# Fitting a minibinder to a Pseudomonas type III secretion protein

A tryptophan stands out in this binding site, its broad aromatic ring carried on a helix just past a short loop. It belongs to our target, a type III secretion protein from Pseudomonas, and facing it is a 75-residue minibinder.

Target sequence: MKTKTLQSLQSLRVLREQRATTALVAQQQRVRETGSERDQAKERLRQHRESIAHEAEAIYAALEGGLSVANWQAAQARLQDLAEGQDVLEEQVGEVSHKLQAEELLRDACQRERLMRQRQSEAWQTLVERRERMEQGMRETREESDLARSAVGSGS

Starting binder: MSEEEERELRRLQRLFNRKFQELKELLKRAEERARSGGEPSPEEIRRIRELWREGSDLFREKLRLIARVMRRAAA

The two are predicted to dock like this:
């Protein structure tokens, strides 16, 4: 096998390793972006819960003078609306958290692929270097033999 | 929110709903009686006042629990 062919095969392996690294970096960025999205969703939920507490306290204070049918119905409708909003926000946190977990698994797979390609490239480079050393040694041995024969042949 | 707190909120809501439904029925009967020229009995009036007080107490207890739970969850 020609040295040029071996060098071309090694170049392909280096390219594959580079592509695996690029994919890992891209996936790491997706994990960071989705992590930020999850943190934002959690903060919106926290703020909404604080609003629910504030509203419950306001209704409690407003009802100091007693409960009417009208103000009870209004308060209950308002609390129900706030509870439905909390459910939506909880669902959003869950969806983003699930997405983040899936993206973290993909990042881990990208890391394994990059390491595998790196080991393959290193193993191949070792073989190429051994073959180059063997070819260099065979050329040097032939040159020594040729010089020795020339010296003997010119004496005759 | 703990399981105990969630159960207590449900318990308070159920108790309030029962009081409120009974109150609505008594008020409806009192209104029908008034349209036909009658008067609610003293016993009916006393029961309506009791249901109003009891319902108000239950609803306010529910509000205090909601505020406590949500303050803790937001901390």
């Amino acid at each position: 096998m020609k040295t040029k062919t071996l060098q071309s095969l090694q170049s392909l392996r280096v390219l594959r390793e580079q592509r695996a690294t690029t994919a890992l970096v891209a996936q790491q960025q997706r994990v960071r972006e989705t992590g930020s999205e999850r943190d934002q969703a959690k903060e919106r939920l926290r703020q909404h819960r604080e609003s629910i507490a504030h509203e419950a306290e306001a209704i409690y204070a407003a009802l100091e003078g007693g409960l009417s049918v009208a103000n009870w119905q209004a308060a209950q409708a308002r609390l129900q609306d706030l509870a439905e909003g909390q459910d939506v926000l909880e669902e959003q946190v869950g969806e983003v958290s699930h997405k983040l977990q899936a993206e973290e698994l993909l990042r881990d797979a990208c890391q394994r692929e990059r390491l595998m390609r790196q080991r393959q490239s290193e193993a191949w480079q070792t073989l190429v270097e051994r073959r180059e050393r063997m070819e260099q040694g065979m050329r040097e041995t032939r040159e020594e033999s040729d010089l020795a024969r020339s010296a003997v042949g010119s004496g005759s | 929110m703990s399981e105990e707190e969630e159960r207590e909120l449900r318990r308070l809501q159920r108790l309030f709903n029962r009081k409120f439904q009974e109150l609505k029925e008594l008020l409806k009967r009192a209104e029908e009686r008034a349209r036909s020229g009658g008067e609610p009995s003293p016993e009916e009036i006393r029961r309506i006042r009791e249901l109003w007080r009891e319902g108000s107490d239950l609803f306010r207890e529910k509000l205090r629990l909601i505020a406590r739970v949500m303050r803790r969850a937001a901390a």

That tryptophan is the target's W72. At the start, F16 and F20 on the binder's first helix lean against it. The binder's second helix runs from the target's loop at L67, past its L63, Y60 and A56, to its charged R49 and E50. All the structures and changes in binding described here are predictions, not measurements.

Trial 1. Let's talk about N17A and W52Y. Together they are predicted to help binding, and both are kept. Binder position 17 has no steady contact before or after. On the second helix, tyrosine preserves the old hydrogen bond to the target's L67 backbone, while its packing shifts from S68 and V69 toward W72. The binder's F59 also picks up target Q76. The smaller ring may fit better here, but neither replacement is tested alone.

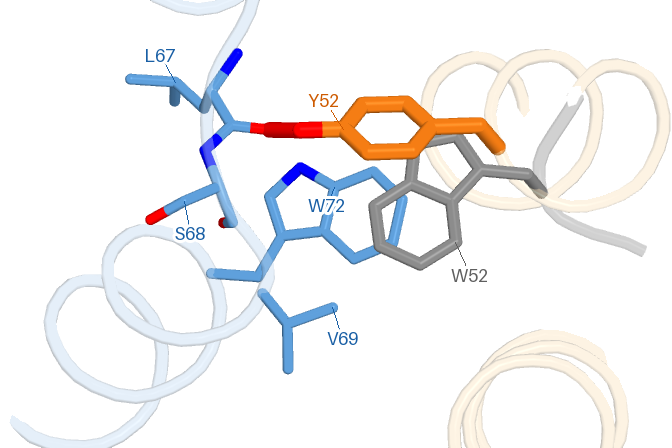
W52Y beside target L67, S68, V69 and W72, with the old side chain gray, the new one orange and target residues blue. Throughout, dashed lines are the polar contacts of just the one model drawn; the description keeps to bonds found in a majority of the models.

Trial 2. When you put A73Y into the binder, predicted affinity falls. Near the end of the second helix, alanine already rests against target R49, and the much larger tyrosine finds no further partner. Elsewhere, binder L23 reaches target V69 while binder F59 loses target Q76, suggesting a less favorable shift across the interface.

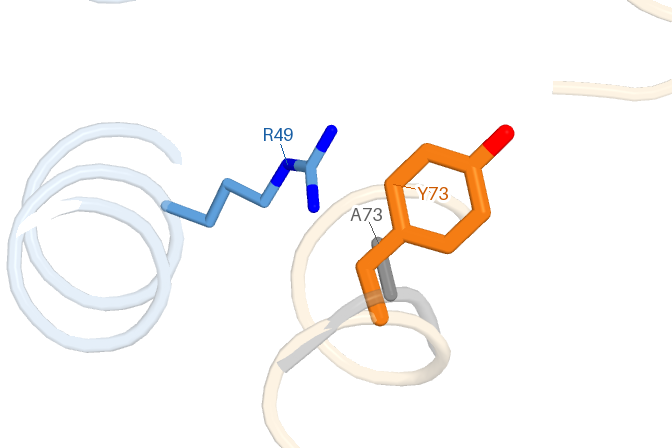
A73Y beside target R49.

Trial 3. From what the model says, S56I likely diminishes binding sharply. The serine, on the second helix, only grazes target L63 and W72. With isoleucine, the binder cannot be placed reliably, so there are no new contacts to read. A side chain that branches so near the backbone may fit poorly here.

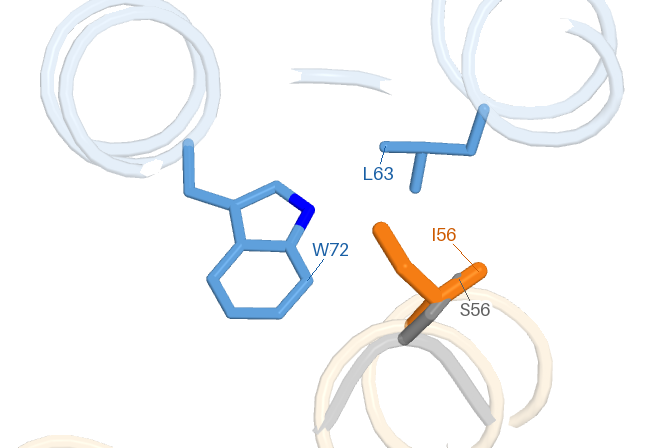
S56I overlaid on the earlier pose, with target L63 and W72.

Trial 4. Let's talk about F59G. It is predicted to hurt binding badly. The phenylalanine sits midway along the second helix, against target L63, A75 and Q76, and the variant yields no trustworthy complex. Glycine removes the whole ring and makes helices more flexible, and either could contribute.

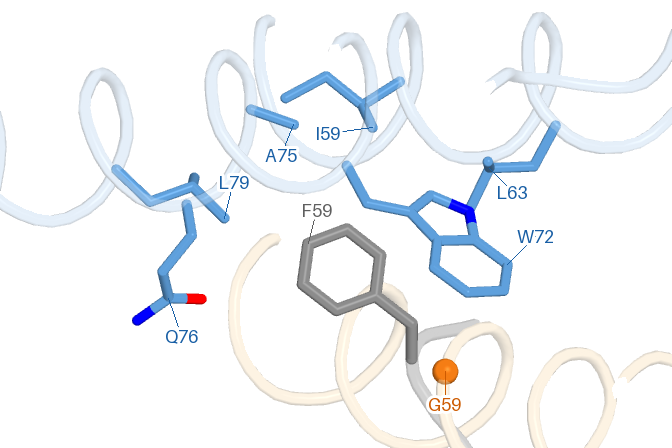
F59G overlaid on the earlier pose, with target I59, L63, W72, A75, Q76 and L79.

Trial 5. When you put S56W into the binder, computed affinity falls. Where serine brushes target L63 and W72, tryptophan offers much more nonpolar surface, but the resulting arrangement is uncertain. Its rigid double ring may be hard to accommodate beside the target's loop.

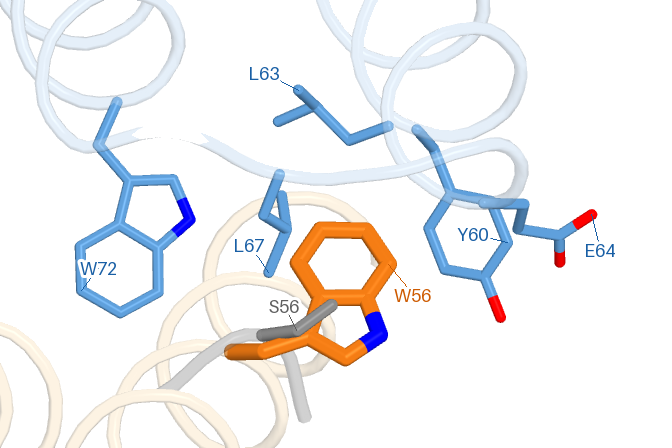
S56W among target Y60, L63, E64, L67 and W72.

Trial 6. According to the model, A74H likely weakens binding a great deal. This alanine, at the tip of the second helix, lies against target E50. The histidine variant has no dependable placement, possibly because the ring needs more room than the methyl group it replaces.

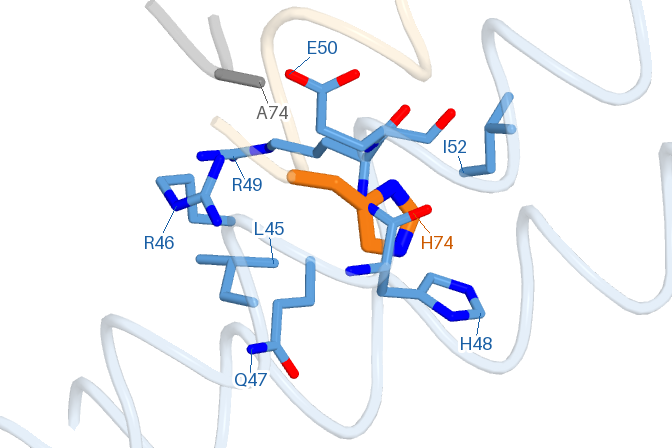
A74H overlaid on the earlier pose, near target R46, R49 and E50.

Trial 7. Consider F59K. It is expected to hurt binding severely. The ring that meets target L63, A75 and Q76 gives way to a flexible, charged chain, and no convincing complex emerges. Burying a charge in this largely nonpolar patch would probably be costly.

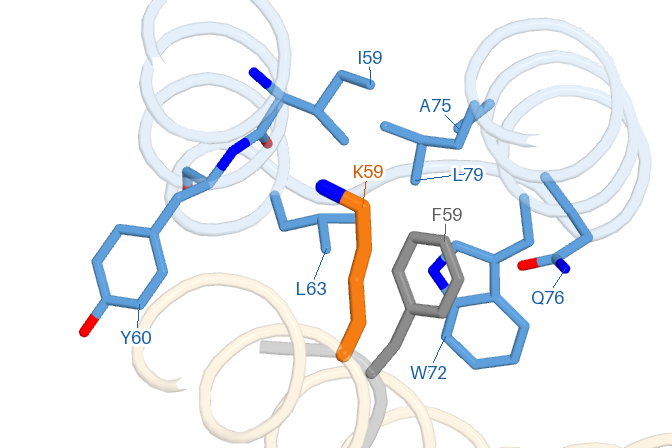
F59K overlaid on the earlier pose, near target L63, W72, A75 and Q76.

Trial 8. When you put S56Q into the binder, predicted affinity rises, and the replacement joins the best design so far. Glutamine settles against target W72, which serine only skims. Binder F59 gains target I59 and W72, and binder F16 gains target Q76, although binder R60 loses a hydrogen bond to target Y60. A slim, flexible chain with a polar tip seems to fit where isoleucine and tryptophan do not.

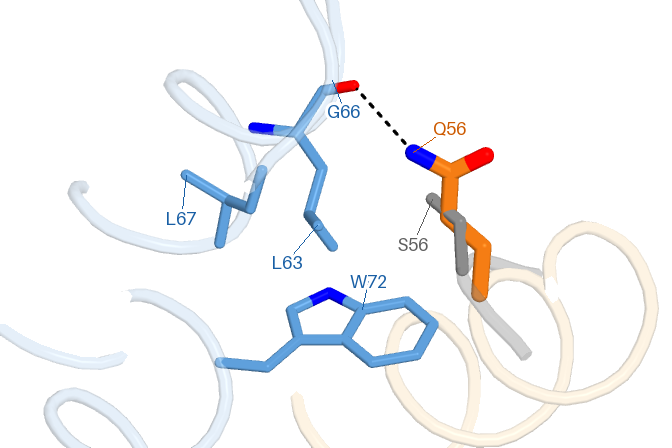
S56Q with target L63, G66, L67 and W72.

Trial 9. From what the model says, K24T with Q56F likely diminishes binding greatly. On the first helix, threonine gives up lysine's faint contact with target V69 and Q73. Phenylalanine at binder position 56 still meets target W72, and binder R60 regains its hydrogen bond to target Y60. These contacts don't explain so large a drop, and the two replacements' effects can't be separated.

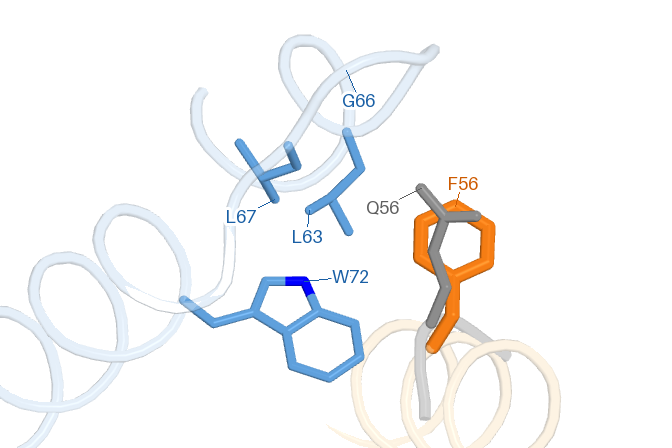
Q56F with target L63, G66, L67 and W72.

Trial 10. Let's talk about G55P and A74I. The pair is predicted to hurt binding badly. Beforehand, binder G55 just reaches target W72 and binder A74 rests on target E50; afterward, the binder's position is unclear. Proline could kink the second helix and isoleucine could crowd its tip, so either or both may be responsible.

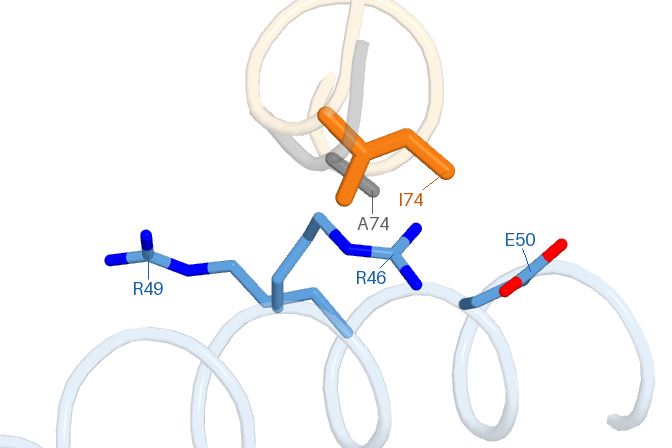
A74I with target R46, R49 and E50.

Trial 11. When you put G55Q and K62L into the binder, modelled affinity falls steeply. The original second-helix residues lie at the fringe of the interface, glycine near target W72 and lysine near target Q76. The variant gives no reliable structure. Glutamine might crowd the tryptophan, or leucine might suit its polar neighbor less well, but this trial can't say which.

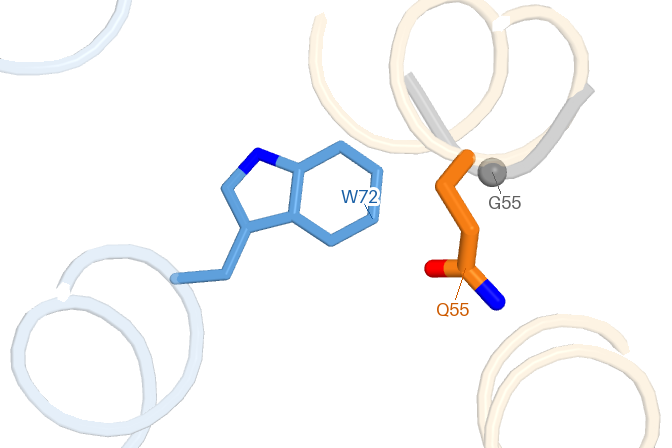
G55Q overlaid on the earlier pose, with target W72.

Trial 12. The model suggests that F20N likely weakens binding by a wide margin. From the first helix, phenylalanine covers target V69, W72 and Q73. With asparagine, the binding geometry is in doubt. A short polar side chain probably cannot stand in for that broad hydrophobic contact.

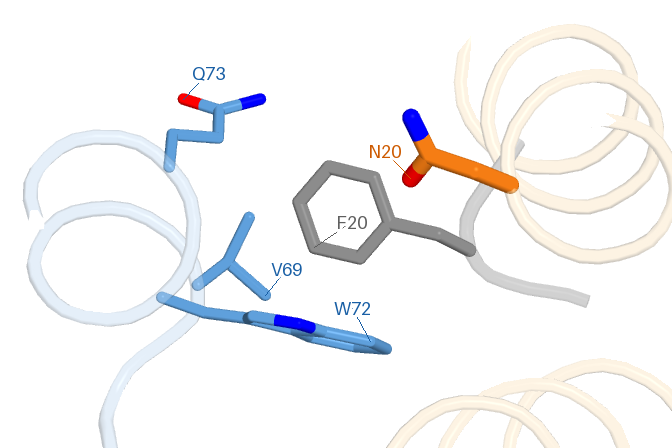
F20N with target V69, W72 and Q73.

Trial 13. Now take Q13Y. It is predicted to hurt binding considerably. This first-helix glutamine forms a hydrogen bond with target Q76, whereas tyrosine makes no lasting contact. Tyrosine can form hydrogen bonds too, but its stiff ring presumably holds the hydroxyl out of position.

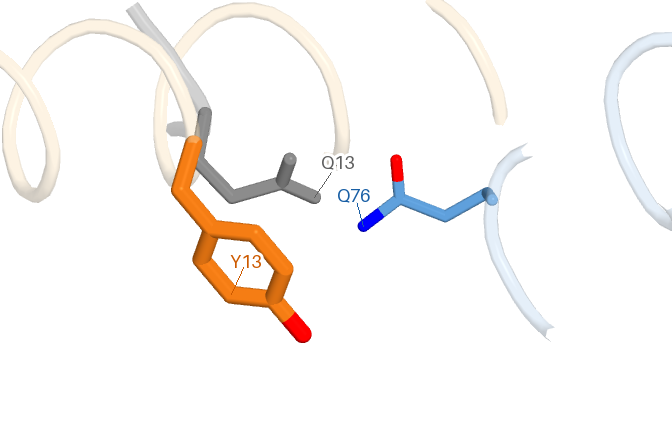
Q13Y with target Q76.

Trial 14. When you put F16L into the binder, predicted affinity rises, making this the best design so far. Phenylalanine presses on target W72 and Q76 from the first helix, while leucine hardly touches them. The gains appear elsewhere: binder L27 meets target V69, and binder Q56 adds packing against target L63 and a hydrogen bond to the target's L67 backbone. Trimming one side chain may let others seat better.

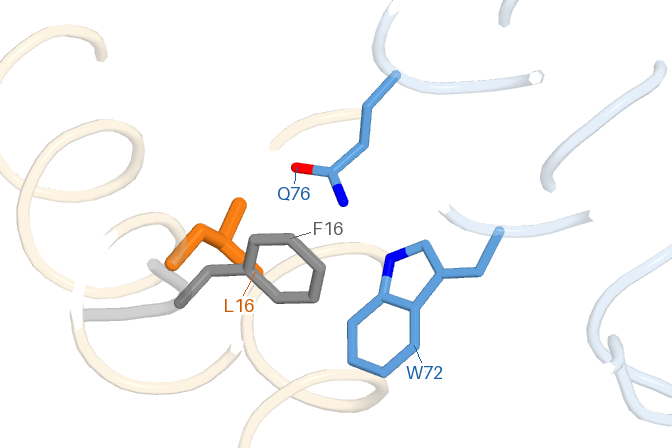
F16L with target W72 and Q76.

Trial 15. From what the model says, A74F likely diminishes binding drastically. A large ring replaces the methyl group lying against target E50, and the binder finds no credible placement. Alongside the histidine result, this suggests that space at the helix tip is tight.

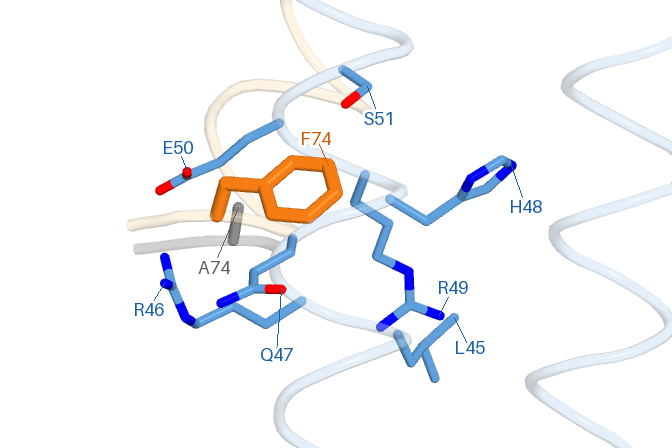
A74F overlaid on the earlier pose, near target R46, R49 and E50.

Trial 16. Let's talk about A73E. It leaves predicted binding about the same and is not carried forward. Glutamate keeps alanine's packing against target R49 and adds a salt bridge to it. The attraction may be offset by the cost of shedding water and holding two flexible side chains still.

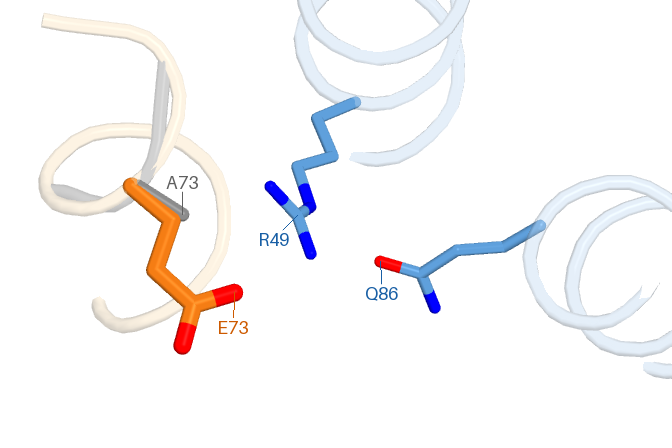
A73E with target R49 and Q86.

Trial 17. When you put Q56N into the binder, computed affinity drops sharply. Asparagine has the same amide on a chain one carbon shorter. It loses the packing against target W72 and the hydrogen bond to the L67 backbone, and only grazes the target's L63. Binder F20 also loses target V69, and binder Y52 loses target W72. New contacts from binder L23 and R60 apparently don't compensate, which points to the value of glutamine's reach.

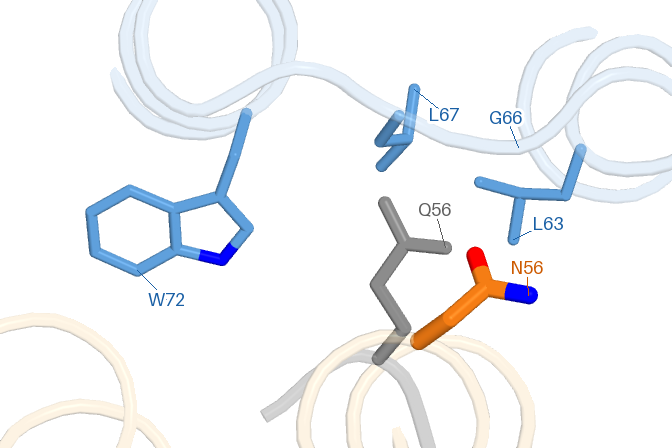
Q56N with target L63, G66, L67 and W72.

The best design overall comes from trial 14 and carries F16L, N17A, W52Y and S56Q. It is predicted to bind far better than the starting design, with a confidently modelled interface.

Final binder: MSEEEERELRRLQRLLARKFQELKELLKRAEERARSGGEPSPEEIRRIRELYREGQDLFREKLRLIARVMRRAAA

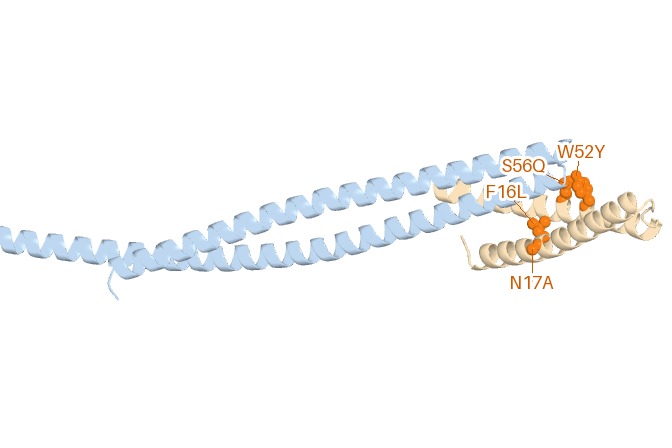
The final complex, with the target pale blue, the binder pale orange and side chains that differ from the start as orange spheres.

So what does this target want? The predictions favor surrounding its W72 with aromatic residues at binder positions 20, 52 and 59: phenylalanine at 20 and 59, and at 52 a ring, such as tyrosine, that can also hydrogen-bond to the target's loop. At binder position 56 they favor glutamine, long enough to lie along W72 and reach the same loop backbone. On the first helix, they prefer glutamine to tyrosine at 13, and leucine to phenylalanine at 16.

Farther along, binder R60, L63 and R64 meet target Y60, binder M70 rests on target I52 and A53, and binder R71 pairs with target E57, though no trial tests these positions. The predictions favor keeping alanine at binder position 74 and show no clear reward for a salt bridge from 73. They argue against rings at either of those positions, against stripping the ring from 20 or 59, and against making 56 shorter or hydrophobic.